The starting design is a 115-residue nanobody (VHH) modelled against an XRE-family transcriptional regulator from Comamonadaceae. It lies against a short helix of the target and the flanking loops, making contact through CDR3, one CDR2 residue and several framework residues.

Target sequence, possibly a single domain of the protein: MESTPTTATKKVAADRHPLAVAFGEYLKTIRKDSDKSQAELAFDASMDRTYVSLLERGLSAPTLLVLDSLAKALGMTMTELMAGFEAQLPKNLRRTSVKRRINEASLAKTGADRPQGNRRSPLR

Starting nanobody: QLQLVESGGGLVQAGGSMRLSCAASRNFFNFVVGWHRQAPGKQRELVAKIRRDKTSYADSVKGRFTISRDNTKNTVYLQMNSLKVEDTAVYYCAAFSRSTNAYYWGQGTQVTVSS

Folding the sequences together gives this model.
């Protein structure tokens, strides 16, 4: 089934963030690899079963707390969960850069005194 | 329709023991049964699960808690030993049918561990 009509825009681009869709597909894969139904994963993660369905369909993006609960239910750390997600991301969503290291320059900004936050000494 | 009623909660000193019971309104041998807990201000978590003869536990309670089942009484138990203040929570019994995906919760029982 090919979705090139205008309704196809509702499937991916219009209503769902690509990362949420990718995470949902990843979650479905690792859930099935663990031999769990959506309802069983929800039970193990103490979530509503419909919420797991929403996550897997990319209709909701998980919060940090939801990621933690899913990781525990699947027997992994949150680091392991997210590393597995990133490792299987499609190339168009994958970030291979480590440009965050350039933010170390912010330390040079904090090595000096503040301009004059405290020289207000009306009383004193 | 399945009804679950928890009992056995209350106040206990740290280091003490307590047993929770989850009585079902009918036979639930084919259900996965678990104990969840929610401490004040925290997310609810599964602490113990039993599926037929297989059990599993959250890391925080391994070696201290034991889940068991008496099918003749349609009851699941949670034996909690070496209790800590951080075990203070409302404990919920839940049951899940793998065949129908039906999902049932009890109303919860308070466990308070005092230091």
């Amino acid at each position: 089934m090919e979705s090139t009509p205008t309704t196809a825009t509702k499937k991916v681009a219009a209503d769902r963030h690509p990362l949420a869709v990718a995470f949902g597909e990843y979650l479905k894969t690792i859930r099935k690899d663990s031999d769990k139904s959506q309802a069983e994963l929800a039970f193990d993660a103490s979530m509503d079963r419909t919420y797991v369905s929403l996550l897997e369909r990319g209709l909701s993006a998980p919060t940090l707390l939801v990621l933690d609960s899913l990781a525990k239910a699947l027997g992994m750390t949150m680091t392991e969960l997210m590393a597995g997600f990133e490792a299987q991301l499609p190339k168009n969503l994958r970030r291979t850069s480590v440009k965050r290291r350039i933010n170390e320059a912010s330390l040079a900004k904090t090595g000096a005194d503040r301009p004059q936050g405290n020289r207000r000494s009306p009383l004193r | 329709q399945l009804q679950l009623v928890e009992s056995g909660g209350g106040l206990v000193q740290a280091g003490g023991s307590m047993r929770l019971s989850c009585a079902a309104s009918r036979n639930f041998f084919n259900f996965v049964v678990g104990w969840h807990r929610q401490a004040p201000g925290k997310q609810r978590e599964l602490v113990a699960k039993i599926r037929r003869d297989k059990t599993s536990y959250a890391d925080s309670v391994k070696g201290r808690f034991t889940i068991s089942r008496d099918n003749t009484k349609n009851t699941v138990y949670l034996q909690m030993n070496s209790l800590k203040v951080e075990d203070t929570a409302v404990y919920y019994c839940a049951a899940f049918s793998r065949s129908t995906n039906a999902y049932y919760w009890g109303q919860g029982t308070q466990v308070t561990v005092s230091s």

Numbering runs sequentially along each chain and follows no antibody scheme. In the binder's CDR3, Ala94, Phe96 and Tyr103 gather around target Phe43, and Tyr103 also hydrogen-bonds to its backbone. Binder Phe96 extends over target Ala39 and Glu40, Arg98 forms a salt bridge with that glutamate, and Asn101 rests on Ala39 while its backbone bonds to target Arg49. From CDR2, Lys49 touches target Phe43 and pairs with target Asp44, close to the like charge of target Lys36. In the framework, His36, Arg44 and Leu46 hydrogen-bond to target Ser46, and Gln43 reaches target Leu65 and Ser69.

Each round mutates the template, meaning the best design so far, and is judged against it. All structures and effects here are computed, from predicted complexes scored at the interface, and none is measured.

Round 1 makes Y103S, which is predicted to boost binding greatly. The tyrosine lies against target Phe43 and bonds to its backbone, whereas the serine only grazes that residue, and the binder shifts its pose. Lost contacts do not explain a gain, but a small side chain here may let the rest of the interface settle better. Y103S enters the template.

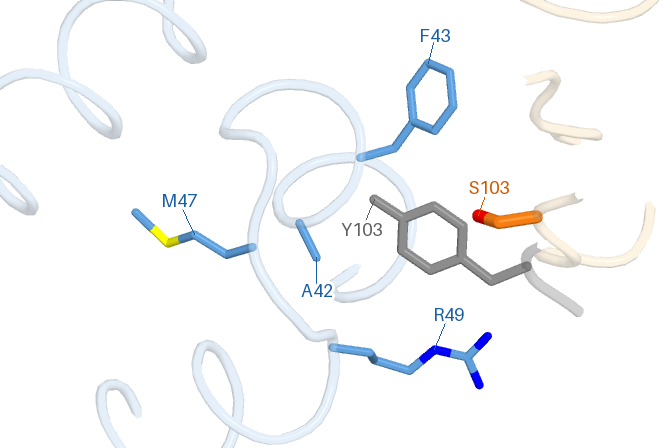
Y103S is shown with the old side chain in gray, the new one in orange, and target Ala42, Phe43, Met47 and Arg49 in blue. These views use one predicted model apiece and draw its polar contacts as dashes; the text counts only contacts that most of the models share.

Round 2 tries S103N, and the variant is inferior by the score. Asparagine contacts target Phe43 and hydrogen-bonds to the backbone of target Ala39, but the pose moves. Binder Arg98 loses its bond to the backbone of target Asp35 and its packing against Glu40, and binder Asn101 comes off Ala39. The local gain seems to cost more elsewhere in the loop, and Ser103 stays.

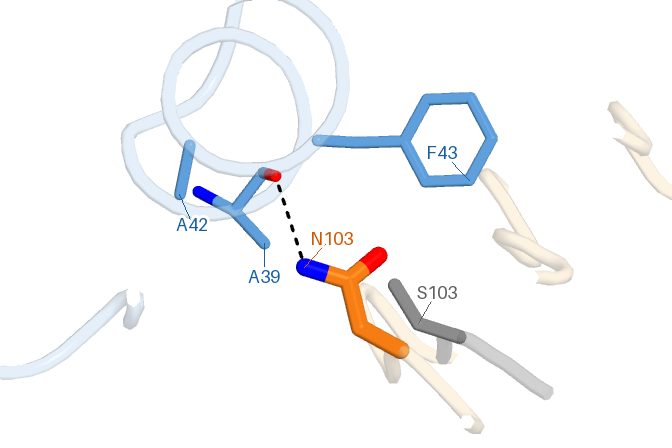
S103N is shown beside target Ala39, Ala42 and Phe43.

In round 3, K49L+S103R is predicted to be severely damaging. The variant cannot be placed reliably on the target, so its contacts are unknown. Leucine removes the charge near target Lys36 but cannot keep the salt bridge to target Asp44, while arginine returns bulk to binder position 103. Either mutation could be responsible.

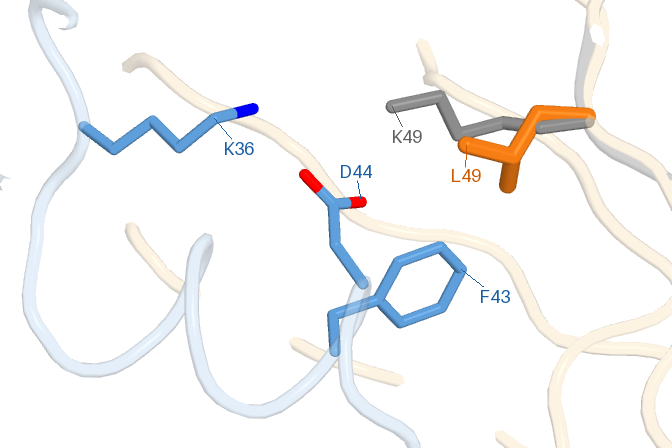
K49L is overlaid on the template's pose, near target Lys36, Phe43 and Asp44.

Round 4 introduces A94L+A95M, leaving the nanobody far less likely to bind, by the model. In the template, binder Ala94 sits against target Phe43 and Ala95 just brushes it. No dependable pose emerges with the larger residues. Both are hydrophobic, as would normally suit an aromatic ring, so lack of room is a plausible cause.

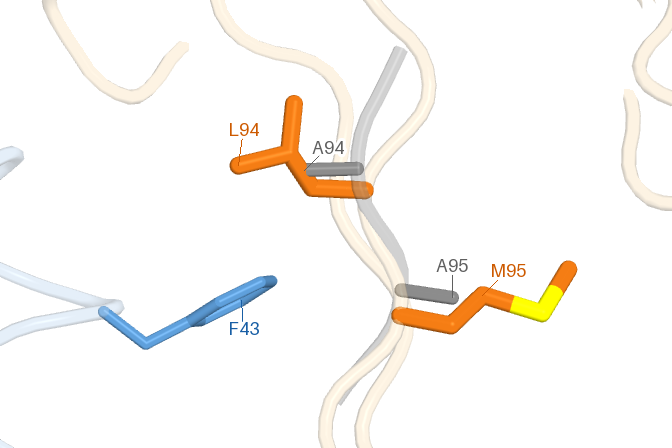
A94L+A95M is shown with target Phe43.

Round 5, A95T+F96H, is predicted to diminish binding sharply. The pose shifts, yet the contacts reveal little: Thr95 skims target Phe43 as alanine does, and His96 covers target Ala39, Glu40 and Phe43 as phenylalanine does. The smaller, more polar histidine may match this patch poorly, or the branched threonine may disturb the base of CDR3.

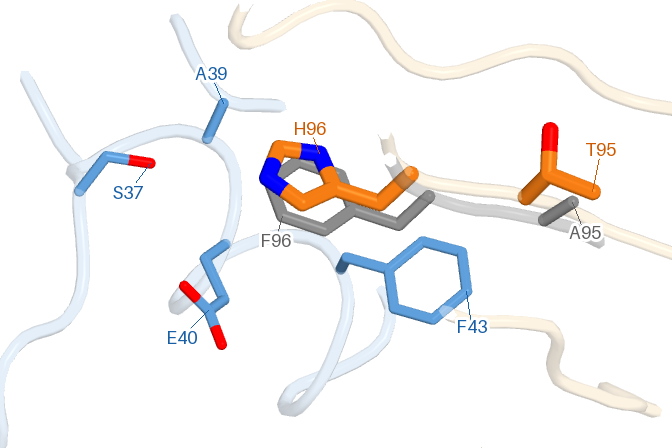
A95T+F96H appears with target Ser37, Ala39, Glu40 and Phe43.

Round 6 tests F96Y+N101D, which is predicted to be tolerated, scoring about level with the template. In a shifted pose, Tyr96 keeps the ring's contacts and adds a hydrogen bond to target Ser37. Asp101 bonds to Ser37 as the asparagine does, but gives up target Ala39 and Arg49. The mutations may each be neutral or may cancel out, and the pair is not carried forward.

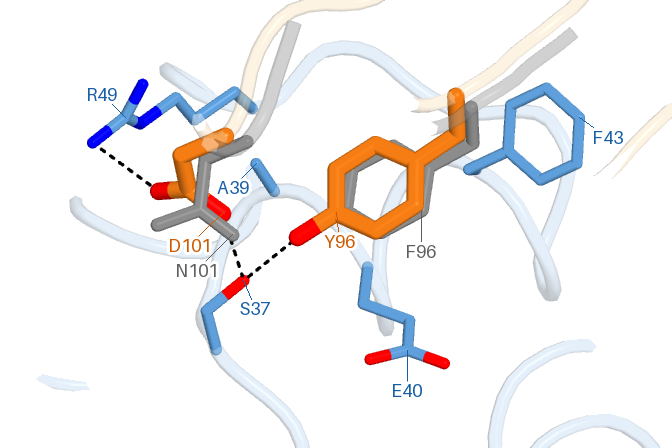
F96Y+N101D is shown among target Ser37, Ala39, Glu40, Phe43 and Arg49.

With F96N, round 7 is far inferior by the score. The ring that spans target Ala39, Glu40 and Phe43 gives way to a short polar amide, and the model finds no convincing way to seat the binder. Because this mutation comes alone, it shows that the prediction depends on binder position 96, probably through the broad nonpolar surface of its side chain.

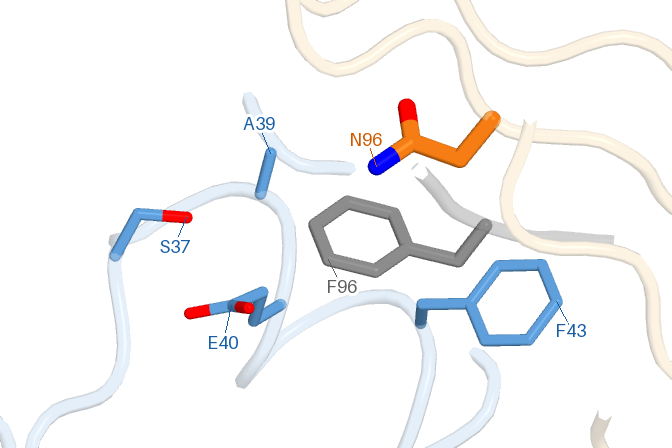
F96N is shown facing target Ser37, Ala39, Glu40 and Phe43.

Round 8 brings S97D+N101D and is predicted to be advantageous. Binder position 97 has no consistent contact with the target as either residue. The pose adjusts, and Asp101 retains the hydrogen bond to target Ser37 and the packing on Ala39, without the backbone bond to target Arg49. These contacts do not account for the improvement, which might reflect altered loop shape or charge. Both mutations join Y103S in the template.

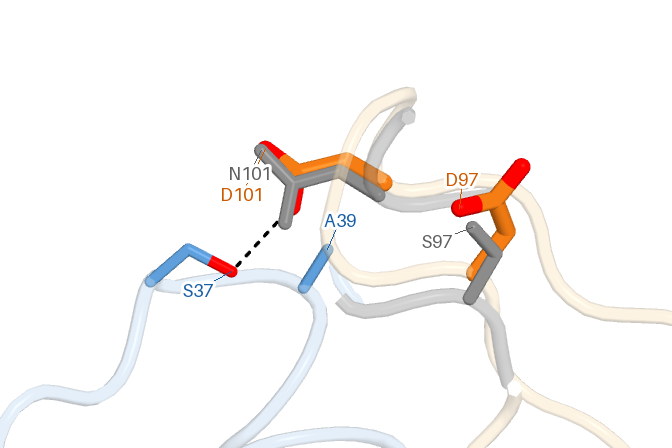
S97D+N101D appears alongside target Ser37 and Ala39.

In round 9, A94L+D101Y is predicted to diminish binding steeply. The complex is too uncertain for new contacts to be read. Leucine may crowd target Phe43 where alanine fits, and tyrosine puts a large ring where the short aspartate meets target Ser37 and Ala39. Their effects cannot be separated.

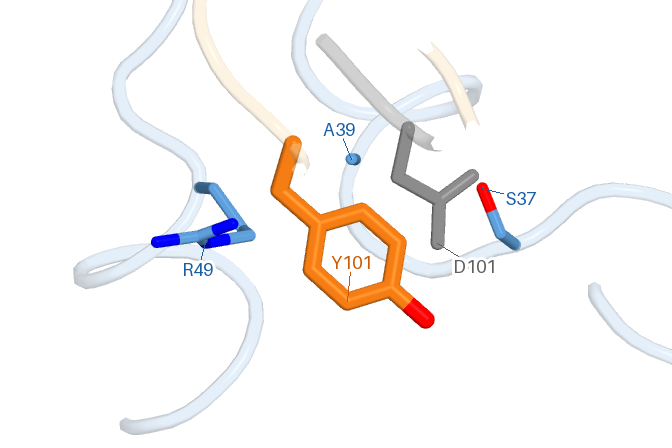
D101Y is shown near target Ser37, Ala39 and Arg49.

Round 10 changes CDR1 with N30D+V32I, and the result is more likely to bind, by the model. Binder Val32 scarcely reaches target Glu40 and Phe43, while isoleucine, one carbon larger, packs against both. Binder position 30 makes no stable contact before or after. Better filling of the space beside Phe43 is a reasonable explanation, although the new aspartate could contribute indirectly. The template takes both mutations.

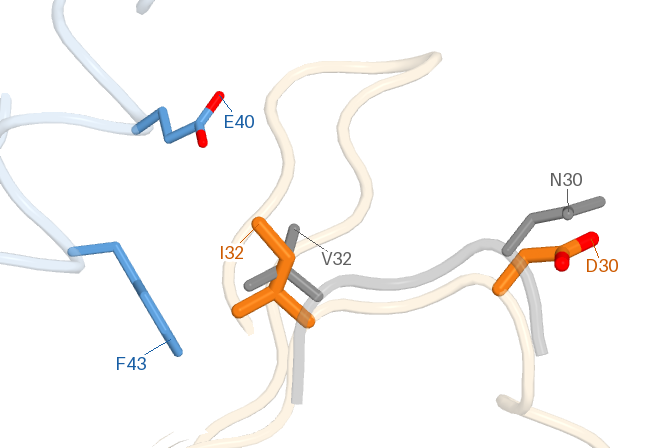
N30D+V32I is shown with target Glu40 and Phe43.

Round 11, F96L+S103Y, is inferior by the score. Leu96 still meets target Ala39, Glu40 and Phe43, and Tyr103 lies against target Ala42 and Phe43 and bonds to their backbone. Elsewhere, binder Lys49 gains contact with Phe43 and binder Asp101 gains a backbone bond to target Arg49, but binder Arg98 loses its salt bridge to target Asp35. That loss, or the missing aromatic ring at position 96, may outweigh the additions.

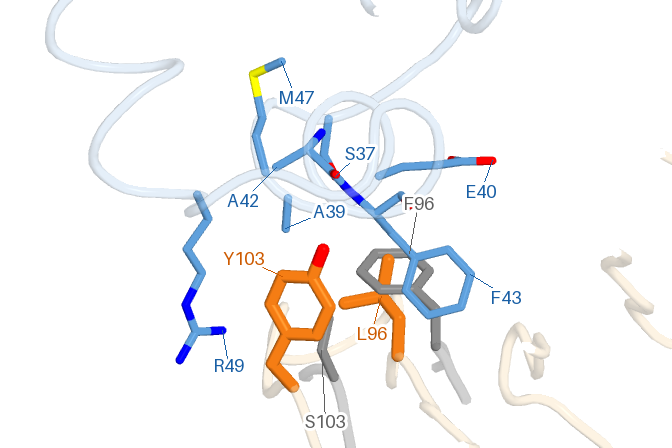
F96L+S103Y appears with target residues including Ala39, Glu40, Ala42 and Phe43.

Round 12 combines A94N+D101Y, a pair predicted to be highly damaging. No trustworthy pose results. Asparagine brings size and polarity to the alanine's place against target Phe43, and tyrosine again replaces the aspartate that bonds to target Ser37. Both here and in round 9, D101Y accompanies an enlargement of binder position 94, so its own effect is unresolved.

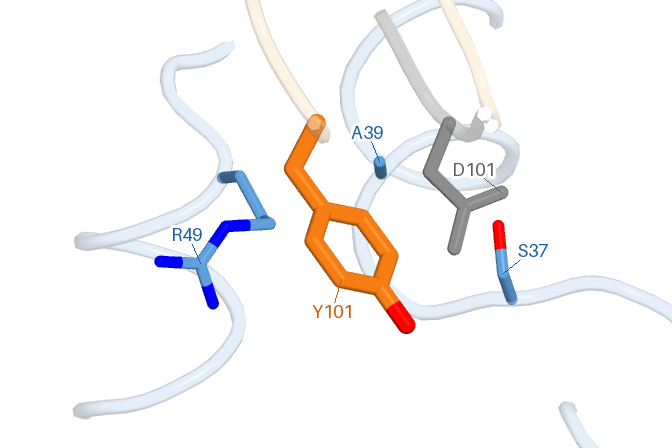
D101Y is drawn with target Ser37, Ala39 and Arg49.

With K49Q+F96K in round 13, the nanobody is much less likely to bind, by the model. Its position on the target is left undetermined. Neutral glutamine cannot reproduce the salt bridge to target Asp44. Lysine at binder position 96 could in principle pair with target Glu40, but a flexible charged chain is probably a poor substitute for a ring against target Ala39 and Phe43.

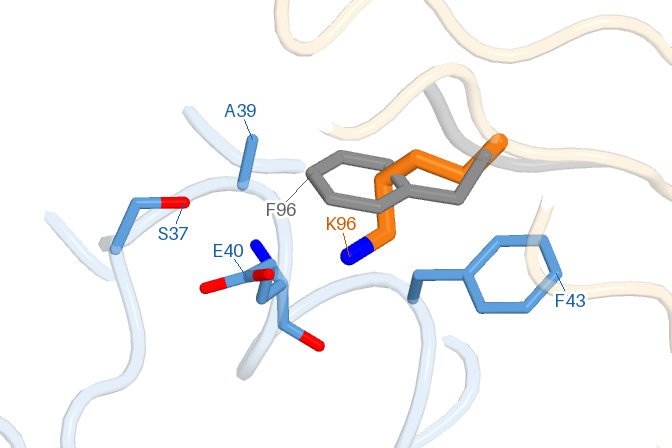
F96K is shown beside target Ser37, Ala39, Glu40 and Phe43.

Round 14 makes I32Y+R98Y and is markedly inferior by the score. Tyr32 contacts target Glu40 and Phe43, as isoleucine does. Tyr98 touches and hydrogen-bonds to Glu40, but lacks the arginine's salt bridges to target Asp35 and Glu40 and its bond to the Asp35 backbone. Binder Gln43 also loses its bond to target Ser69. Removing a positive charge from this acidic patch is a likely cause, though bulk at position 32 may add to it.

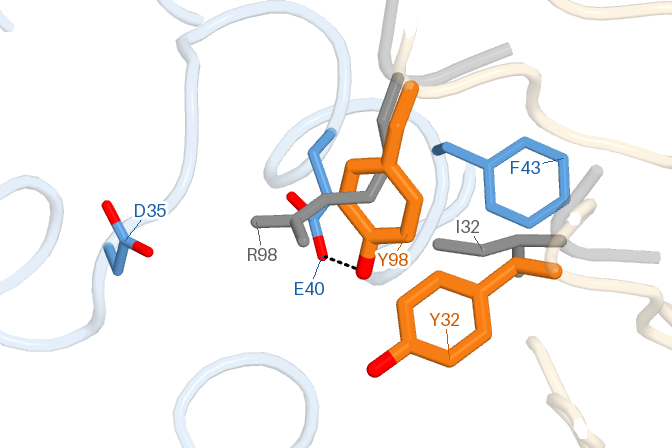
I32Y+R98Y is shown with target Asp35, Glu40 and Phe43.

Round 15 tries F96E, which is predicted to diminish binding drastically. The model settles on no clear arrangement of the two chains. As in round 7, the aromatic packing on the target helix is removed, and glutamate would also bring a negative charge close to target Glu40.

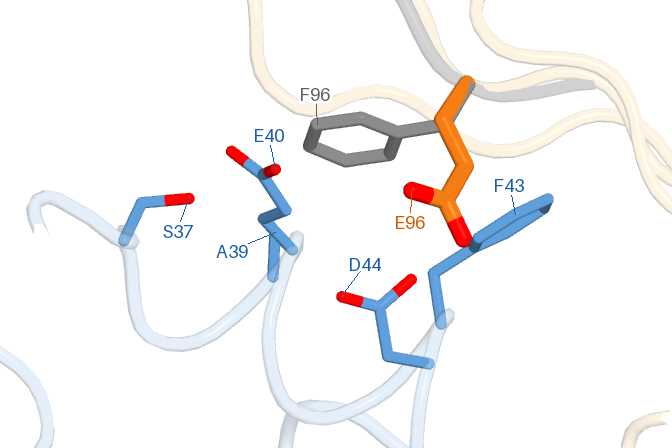
F96E is overlaid on the template's pose, with target Ser37, Ala39, Glu40, Phe43 and Asp44.

In round 16, G34R+F96V is predicted to be very damaging. Binder Gly34 lies at the edge of contact with target Phe43, where an arginine may not fit, and valine offers less reach than Phe96 across target Ala39, Glu40 and Phe43. The variant has no reliable pose in which to check either idea.

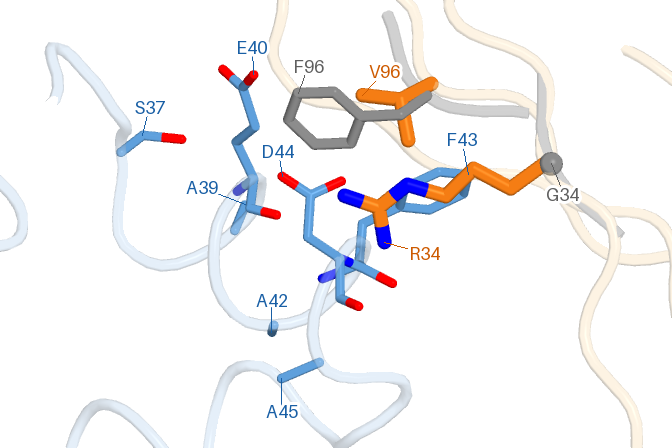
G34R+F96V is overlaid on the template's pose, with target residues including Ala39, Glu40, Phe43 and Asp44.

Round 17 restores two starting residues through D101N+S103Y, and the variant is far inferior by the score. Asn101 keeps the aspartate's contacts with target Ser37 and Ala39. Tyr103 rests on target Ala39 and Phe43, where serine makes almost no contact, while binder Gln43 loses its hydrogen bond to target Ser69. Round 1 suggests that the tyrosine is a liability, although this pair does not isolate it.

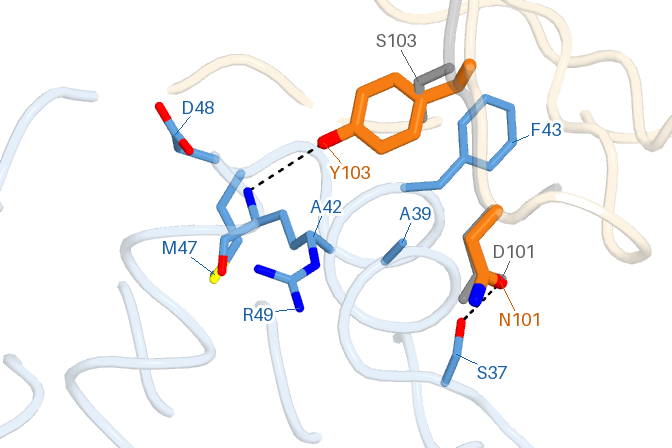
D101N+S103Y appears with target residues including Ser37, Ala39, Phe43 and Arg49.

The best design overall is the template from round 10, which carries N30D+V32I+S97D+N101D+Y103S. It is far superior to the start by the score, and its interface is predicted with confidence.

Its sequence: QLQLVESGGGLVQAGGSMRLSCAASRNFFDFIVGWHRQAPGKQRELVAKIRRDKTSYADSVKGRFTISRDNTKNTVYLQMNSLKVEDTAVYYCAAFDRSTDASYWGQGTQVTVSS

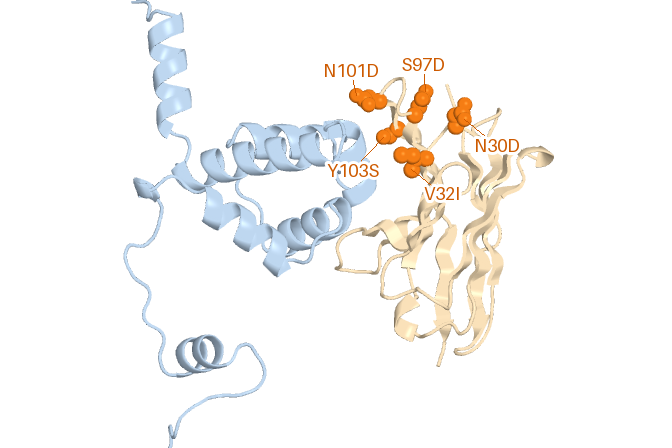
The whole complex is shown with the target in pale blue, the binder in pale orange, and the side chains that differ from the start as orange spheres.

For this target, the predictions favor a close nonpolar fit around its Phe43 and the neighboring Ala39 and Glu40. Binder position 96 does best with a six-membered aromatic ring: phenylalanine, or perhaps tyrosine, which is tolerated alongside N101D. Around that ring, the favored design has isoleucine at 32 and keeps Gly34, Ala94 and Ala95 small, though the evidence for these comes from paired mutations. At binder position 103, serine is preferred to larger residues that make more contact.

Around this core, the predictions favor retaining positive side chains opposite the target's acids, with binder Arg98 facing Asp35 and Glu40 and binder Lys49 facing Asp44. A short polar residue at binder position 101 bonds to target Ser37. Framework His36 and Arg44 hold target Ser46 and framework Gln43 holds target Ser69, although none of these is varied. The aspartates at binder positions 30 and 97 belong to improving pairs but have no evident role in contact. What the predictions disfavor is a short polar or charged residue at 96, bulk at 103, and combinations that enlarge the small residues beside target Phe43 or give up the salt bridges.